Tuning a nanobody against the UPF0310 protein ASC76_22905

The target is ASC76_22905, a UPF0310 family protein from Pseudomonadota. The site centres on a helix near its C-terminus, acidic at one end and nonpolar further along, and takes in the following loop and nearby strands.

Target sequence: MADWIAVASAEHVEIGRRLGFMQVGHGKGAPLKRLHAGDRVAYYSPVRVFGGKDFCQAFTAVGTVRDERVYQGDMGGGFQPFRRDVDWFDAQEAPIRPLLESLAFIDGKTNWGYAFRFGLLKVSADDMDVIAAAMRANVPVDA

Starting nanobody (VHH): QVQLVESGGGLVQAGGSLRLSCAASGFTISDYSMAWFRRAPGKEREFVAAILRSGNLTFYTDSVKGRFTISRDHAKNTVSLQMNSLRPEDTAVYYCAAAERFLLNERSFDYWGQGTRVTVSA

Modelled complex:
């Protein structure tokens, strides 16, 4: 089993949390195929709203990938983002800044945002444990 | 065969201290995140404290912060819970648990001890 961080605005994360799915890279399918059922995934949100100025800089969701199915949604206008279903835990937002020295995947304090440039990254189980603990993650909620 | 055995429980007066110990066999505690949970009479089991596998990060439920300290001894393959300033509401059976992949909920823990009883008298 593996552990992953995905990147999205807090607004988009909340939609996926309510509906029980995840998307990455503006709806790309190939990154999602790297995940497997039982893998843990956490969202990092740099901003509250996509394209907005309201910084979040926090982990905003954490859960387990439910199954192996990669499927497309239909959002109109020909936009059919790829999705995977996730069993999202009850969790609170956790700002990243207090965690920077505890997260091994972070390479330095001054350019730490660079780790999130590709929208999905594999992390160690230790790093995910830090994130889950900081978020006070609890029993999965059915979507 | 994996086994966790708690010890150090007993009767103590409010304001007193106890140290719980959890001896692990069949695995090396450095490969796991370790935690203490407790079950008070008539209540569900609740998270108390954890020490992550990285060895440096600890987490506590709010009611025990500043009073309880979790630690581990790699040479003895044990995890300990130092409990100071004990209160009657700390009365519970205390369980040691181990997880390869940590979450605060008890469902994420792979191995459990049978528990040690702590009673705090007024």
């Amino acid at each position: 089993m593996a552990d992953w961080i995905a990147v999205a605005s807090a607004e988009h994360v909340e939609i996926g949390r309510r509906l029980g799915f995840m998307q990455v890279g503006h709806g790309k399918g190939a990154p999602l195929k790297r995940l497997h059922a039982g893998d843990r995934v956490a969202y990092y949100s740099p901003v509250r709203v996509f394209g907005g100025k309201d910084f979040c800089q926090a982990f905003t969701a954490v859960g387990t990938v439910r199954d192996e199915r990669v499927y497309q949604g239909d959002m109109g206008g020909g936009f059919q983002p790829f999705r995977r279903d996730v069993d999202w835990f009850d969790a609170q937002e956790a700002p990243i800044r207090p965690l920077l020295e505890s997260l091994a995947f972070i390479d330095g304090k001054t350019n730490w945002g660079y780790a999130f440039r590709f929208g999905l990254l594999k992390v160690s189980a230790d790093d995910m444990d830090v994130i889950a603990a900081a978020m006070r993650a609890n029993v999965p909620v059915d979507a | 065969q994996v086994q966790l055995v708690e010890s150090g429980g007993g009767l103590v007066q409010a304001g007193g201290s106890l140290r719980l110990s959890c001896a692990a066999s069949g695995f090396t505690i450095s490969d796991y995140s370790m935690a203490w949970f407790r079950r008070a009479p008539g209540k569900e089991r609740e998270f108390v404290a954890a020490i992550l596998r990285s060895g440096n990060l600890t987490f506590y439920t709010d009611s025990v912060k500043g009073r309880f300290t979790i630690s581990r001894d790699h040479a003895k393959n044990t995890v300990s819970l130092q409990m100071n300033s004990l209160r009657p509401e700390d009365t519970a059976v205390y369980y040691c648990a181990a997880a390869e992949r940590f979450l605060l909920n008890e469902r994420s823990f792979d191995y459990w001890g049978q528990g040690t009883r702590v009673t705090v008298s007024a």

All structures and binding effects here are computed, not measured. Each candidate is compared with the reference, the best design so far. Edits are always to the binder, and numbering is sequential along each chain.

1. Q: Binder F102 lies against target D129 and A133, N105 meets target N138 and V139, and R107 grazes V139. Would F102A+N105A+R107Y, all in CDR3, be worth keeping?

A: No, predicted binding declines. The candidate cannot be placed reliably on the target, so its contacts are unknown. Losing the ring against the helix is a plausible cost, but the edits cannot be separated.

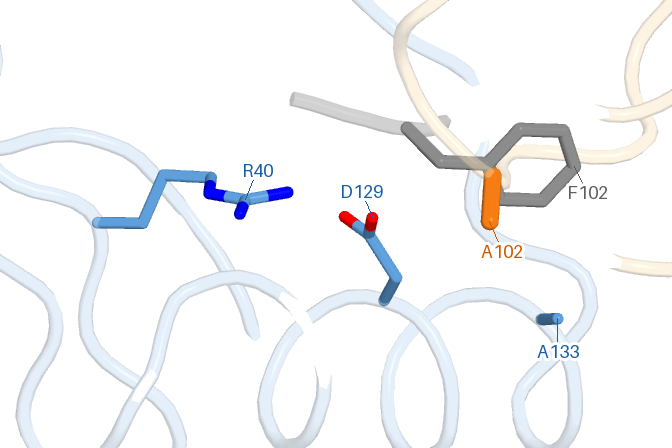
F102A beside target R40, D129 and A133, with the old side chain gray, the new one orange and target residues blue. In every panel, a dashed line is a polar contact in that particular model; a bond that most other predictions lack is treated as absent in the text.

2. Q: In CDR3, R101 forms a salt bridge with target D3, hydrogen-bonds to the G38 backbone and touches M1 and the like-charged R40. How should R101G rank against the reference?

A: Far below it in predicted binding, with no dependable pose. Glycine removes the side chain and loosens the loop, so arginine's contributions probably outweigh any repulsion from R40.

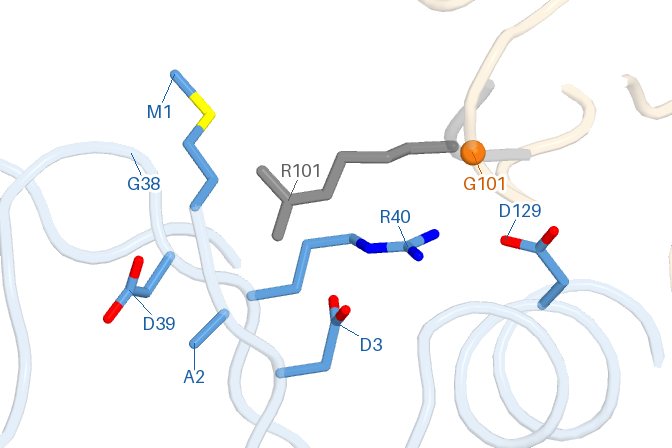
R101G laid onto the reference pose, near target M1, D3, G38 and R40.

3. Q: G55 in CDR2 has no lasting target contact, while N105 rests against target N138 and V139. Is G55K+N105S helpful, harmful or neutral?

A: Helpful, by prediction, and it becomes the reference. K55 reaches target S102, while S105 keeps the old contacts and adds a backbone hydrogen bond to N138. Either the longer reach or a better-seated CDR3 could explain the gain.

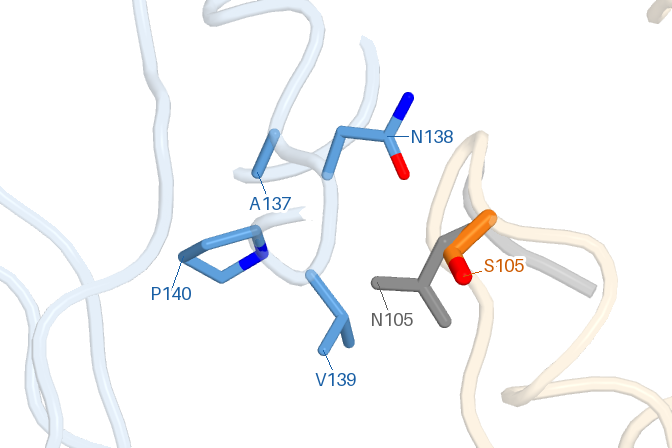
N105S beside target N138 and V139.

4. Q: K55 touches target S102, and R101 still engages target D3 and G38. Would K55W+R101N outcompete the reference?

A: No, it is predicted to lose heavily, and its placement is uncertain. Asparagine is short and uncharged, so like glycine it cannot replace the salt bridge. The bulky tryptophan may also contribute.

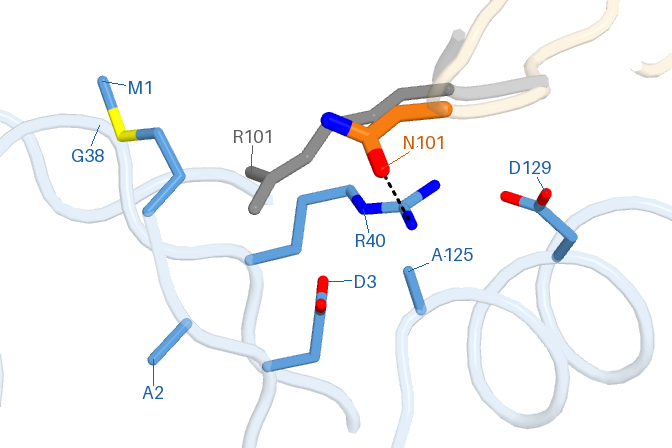
R101N near target D3, G38 and R40.

5. Q: S105 sits along target N138 and V139, with a backbone hydrogen bond to N138. Is S105D worth making?

A: Not for binding; little change is expected, and serine stays. D105 keeps the hydrogen bond and the V139 contact but packs less against N138, while binder R107 settles against V139. A backbone bond plausibly tolerates either small side chain.

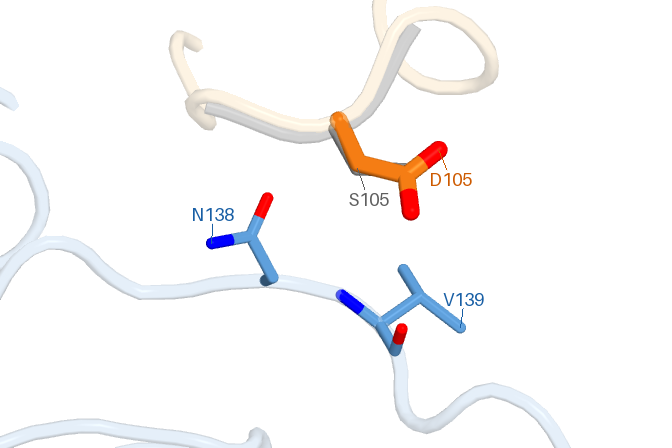
S105D beside target N138 and V139.

6. Q: D110 in CDR3 makes no persistent contact with the target. Does D110Q improve binding?

A: No, the prediction is roughly neutral, and the edit is dropped. Glutamine also stays clear of the target, which probably explains why removing the charge matters little.

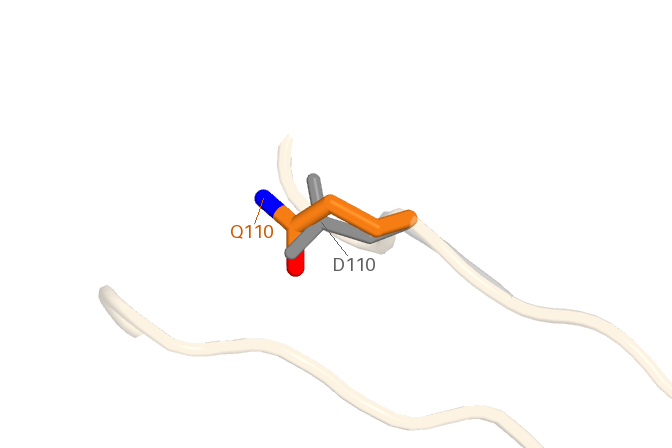
D110Q, with no target residue close enough to draw.

7. Q: L104 in CDR3 leans on target R136 and shares a backbone-to-backbone hydrogen bond with A137. Would L104M be worth keeping?

A: Yes, modelled binding improves, making this the reference. M104 retains both interactions and also reaches target A133. Its flexible, unbranched side chain may fit more closely against the helix.

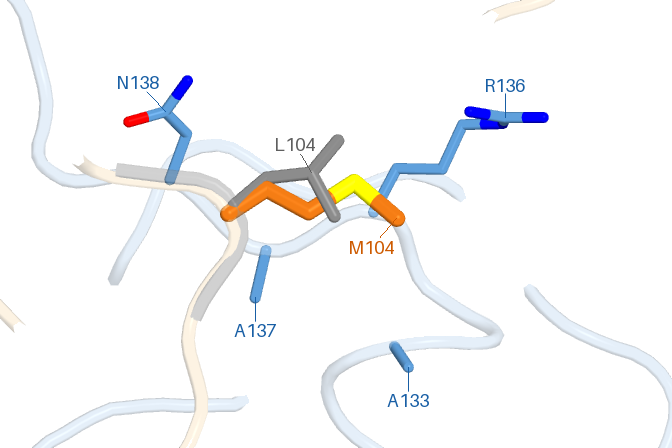
L104M near target A133, R136 and A137.

8. Q: S33 in CDR1 just brushes target D129, and R107 lies against target V139. How should S33D+R107N rank?

A: Far below the reference in the computed ranking. No trustworthy pose emerges. A new negative charge beside D129 could be repelled, and shortening residue 107 could sacrifice the V139 contact.

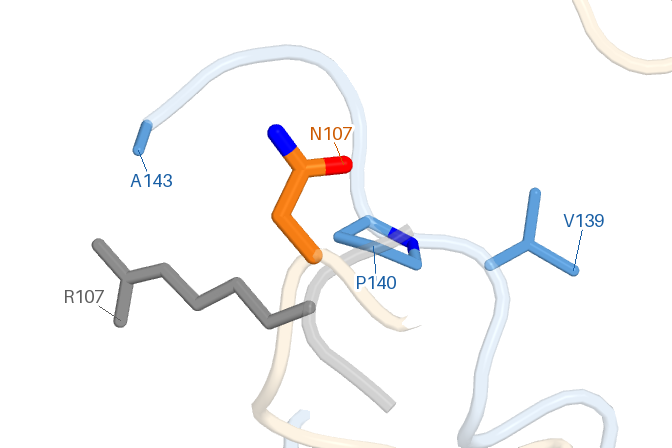
R107N near target V139, P140 and A143.

9. Q: F102 covers target D129 and A133, with backbone hydrogen bonds to R40 and D129, while L103 touches target F89. Does F102K+L103F help, hurt or make no difference?

A: It hurts predicted binding badly, leaving the new contacts unresolved. Lysine might seem suited to an acidic neighbour, but it gives up a broad nonpolar face. Phenylalanine at 103 may also crowd the space beside F89.

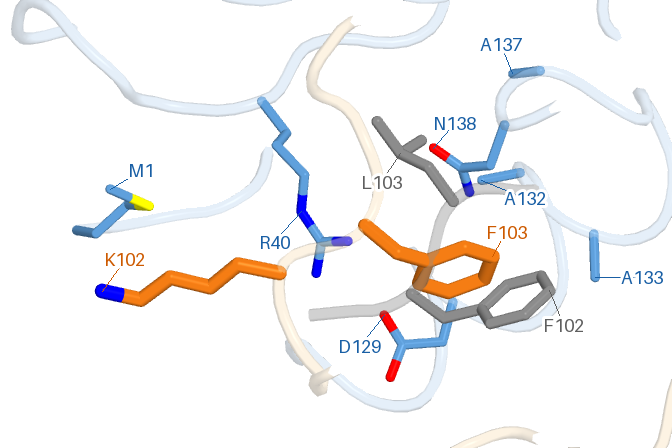
F102K+L103F near target R40, D129, A133 and A137.

10. Q: In CDR2, L52 touches target D129 and V130, and L57 touches only V130. M104 meets target A133, R136 and the A137 backbone. Would L52I+L57W+M104I outcompete the reference?

A: Yes, it is predicted to, and all three edits carry forward. I52 keeps the same partners, and W57 spreads across target L99, S102, V130, A133 and A134. I104 trades A133 for N138 and retains its backbone bond. Elsewhere, binder S33 gains a hydrogen bond to D129 and R53 settles against A125 and D126, while binder S54 and S105 lose some packing. The large ring's wider nonpolar coverage is an appealing explanation, though it is not tested alone.

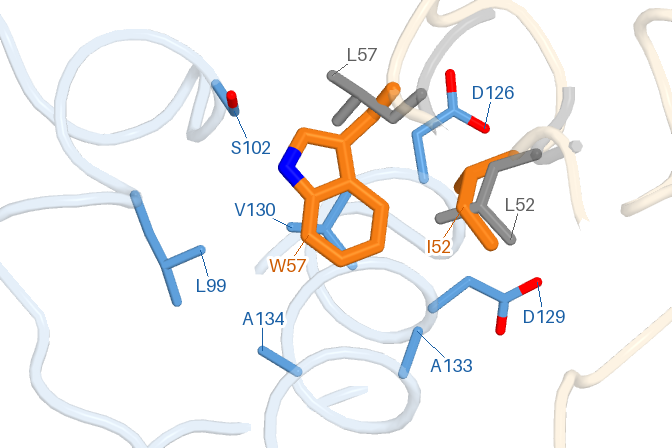
L52I+L57W against target L99, S102, D129, V130, A133 and A134.

11. Q: S33 now hydrogen-bonds to target D129, and F59 in CDR2 only skims target A133 and R136. Is S33E+F59L worth making?

A: Probably not; binding is predicted to fall sharply, and the pose is unreliable. As with S33D, an acid beside D129 is suspect, although the smaller leucine at 59 could also withdraw from the helix.

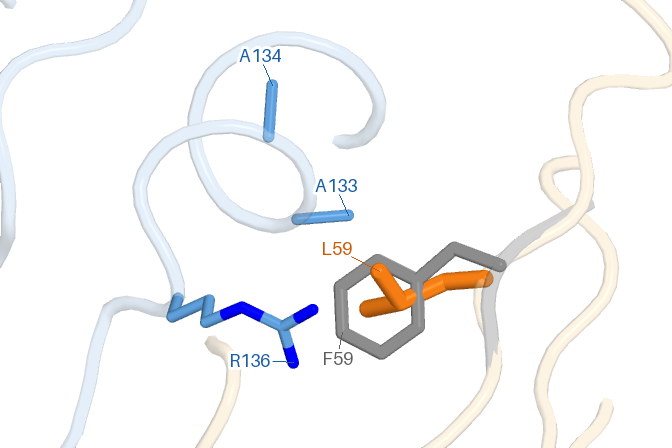
F59L laid onto the reference pose, near target A133, A134 and R136.

12. Q: W57 spans target L99, S102, V130, A133 and A134, while F59 makes glancing contact with A133 and R136. Does W57Y+F59W improve binding?

A: Yes, in the prediction, and it becomes the reference. Y57 keeps all those partners except S102, and W59 rests properly on A133 and R136. Binder I52 reaches A133, R53 adds a salt bridge to D129, and I104 swaps packing against N138 for a backbone hydrogen bond. Binder K55 packs less against D127, and framework K65 is no longer near the like-charged R136. The two rings may share the surface better in this arrangement.

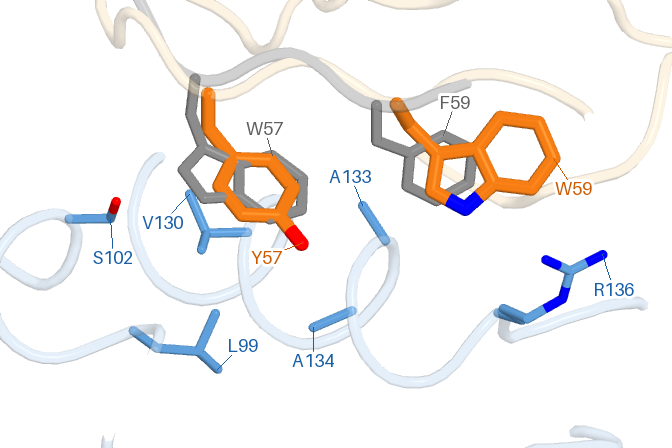
W57Y+F59W against target L99, V130, A133, A134 and R136.

13. Q: E100 in CDR3 lightly contacts target D129. F102 lies over D129 and A133, with a backbone hydrogen bond to D129. Would E100H+F102N be worth keeping?

A: No, predicted binding drops steeply, with no credible pose. Removing an acid near D129 sounds favorable, but any benefit may be swamped by losing the ring. Histidine could also be a poor fit itself.

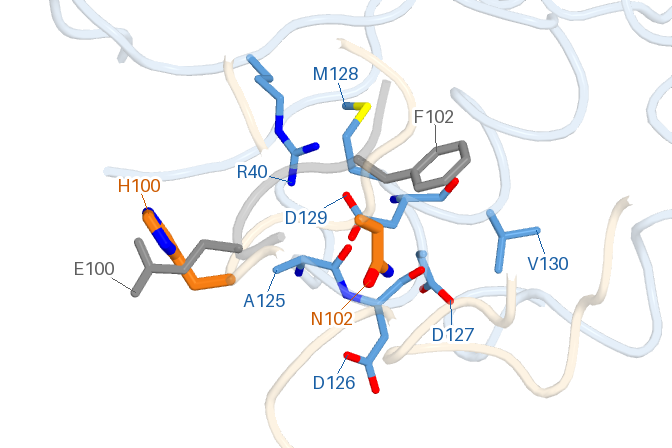
E100H+F102N laid onto the reference pose, near target R40, D126 and D129.

14. Q: Y57 covers target L99, V130, A133 and A134. How should Y57L rank against the reference?

A: Far below it in modelled binding. The new contacts cannot be read, but this edit stands alone, and leucine here reaches only V130 in earlier references. The patch probably needs the breadth of an aromatic ring.

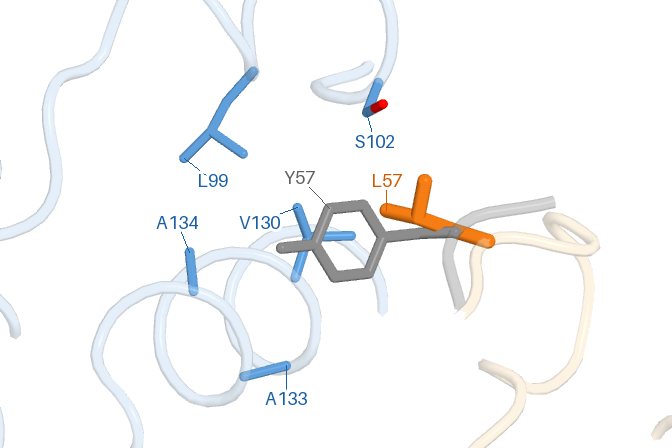
Y57L near target L99, V130, A133 and A134.

15. Q: I52 contacts target D129, V130 and A133, and L103 sits against target F89 and A137. Would I52L+L103F outcompete the reference?

A: No, it is expected to lose by a wide margin, and no pose is secure enough to show why. Earlier references accommodate L52, whereas both candidates with F103 fare badly. That suggests crowding at 103 without proving it.

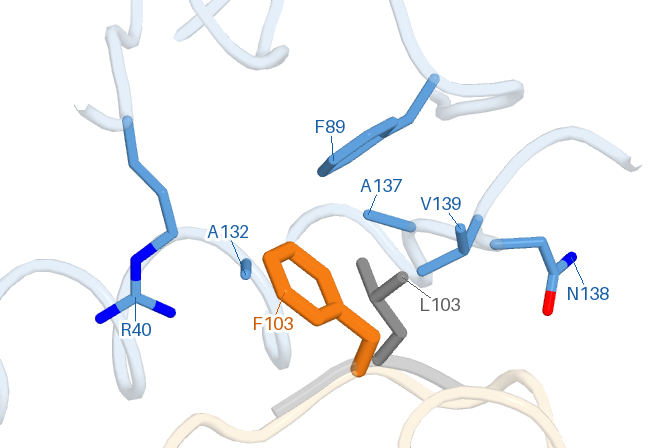
L103F near target F89, A132 and A137.

The best design is candidate 12, predicted to bind far better than the start. It carries L52I+G55K+L57Y+F59W+L104I+N105S.

Final sequence: QVQLVESGGGLVQAGGSLRLSCAASGFTISDYSMAWFRRAPGKEREFVAAIIRSKNYTWYTDSVKGRFTISRDHAKNTVSLQMNSLRPEDTAVYYCAAAERFLISERSFDYWGQGTRVTVSA

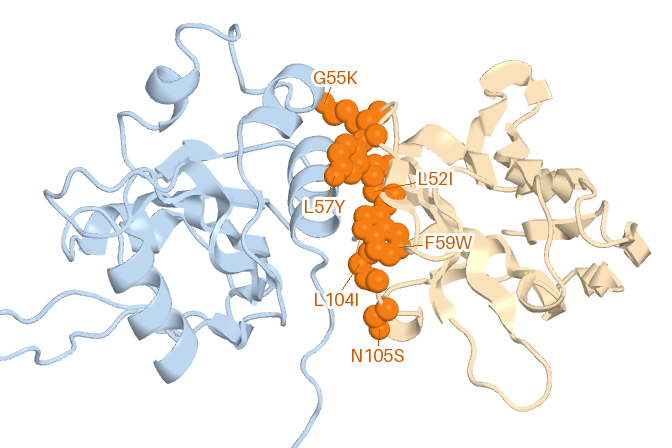
The final complex, with the target pale blue, the binder pale orange and side chains that differ from the start as orange spheres.

What does this target want? Over its nonpolar patch of L99, V130, A133 and A134, the predictions favor broad CDR2 coverage: an aromatic ring at binder 57, best as tyrosine alongside I52 and W59. At the helix's acidic end, they favor hydrogen-bond donors and positive charges. In the final design, binder S33 and S54 bond to D129 and D126 respectively, R53 forms salt bridges with both, and K55 pairs with D127.

In CDR3, the predictions favor R101 for target D3, F102 against the helix, L103 beside target F89, and a nonpolar residue at 104 whose backbone pairs with target A137. Position 105 accepts serine or aspartate, and 110 aspartate or glutamine. They argue most clearly against losing R101 or shrinking 57 to leucine. On the evidence of combined edits only, they also disfavor acids at 33, replacing F102 and phenylalanine at 103.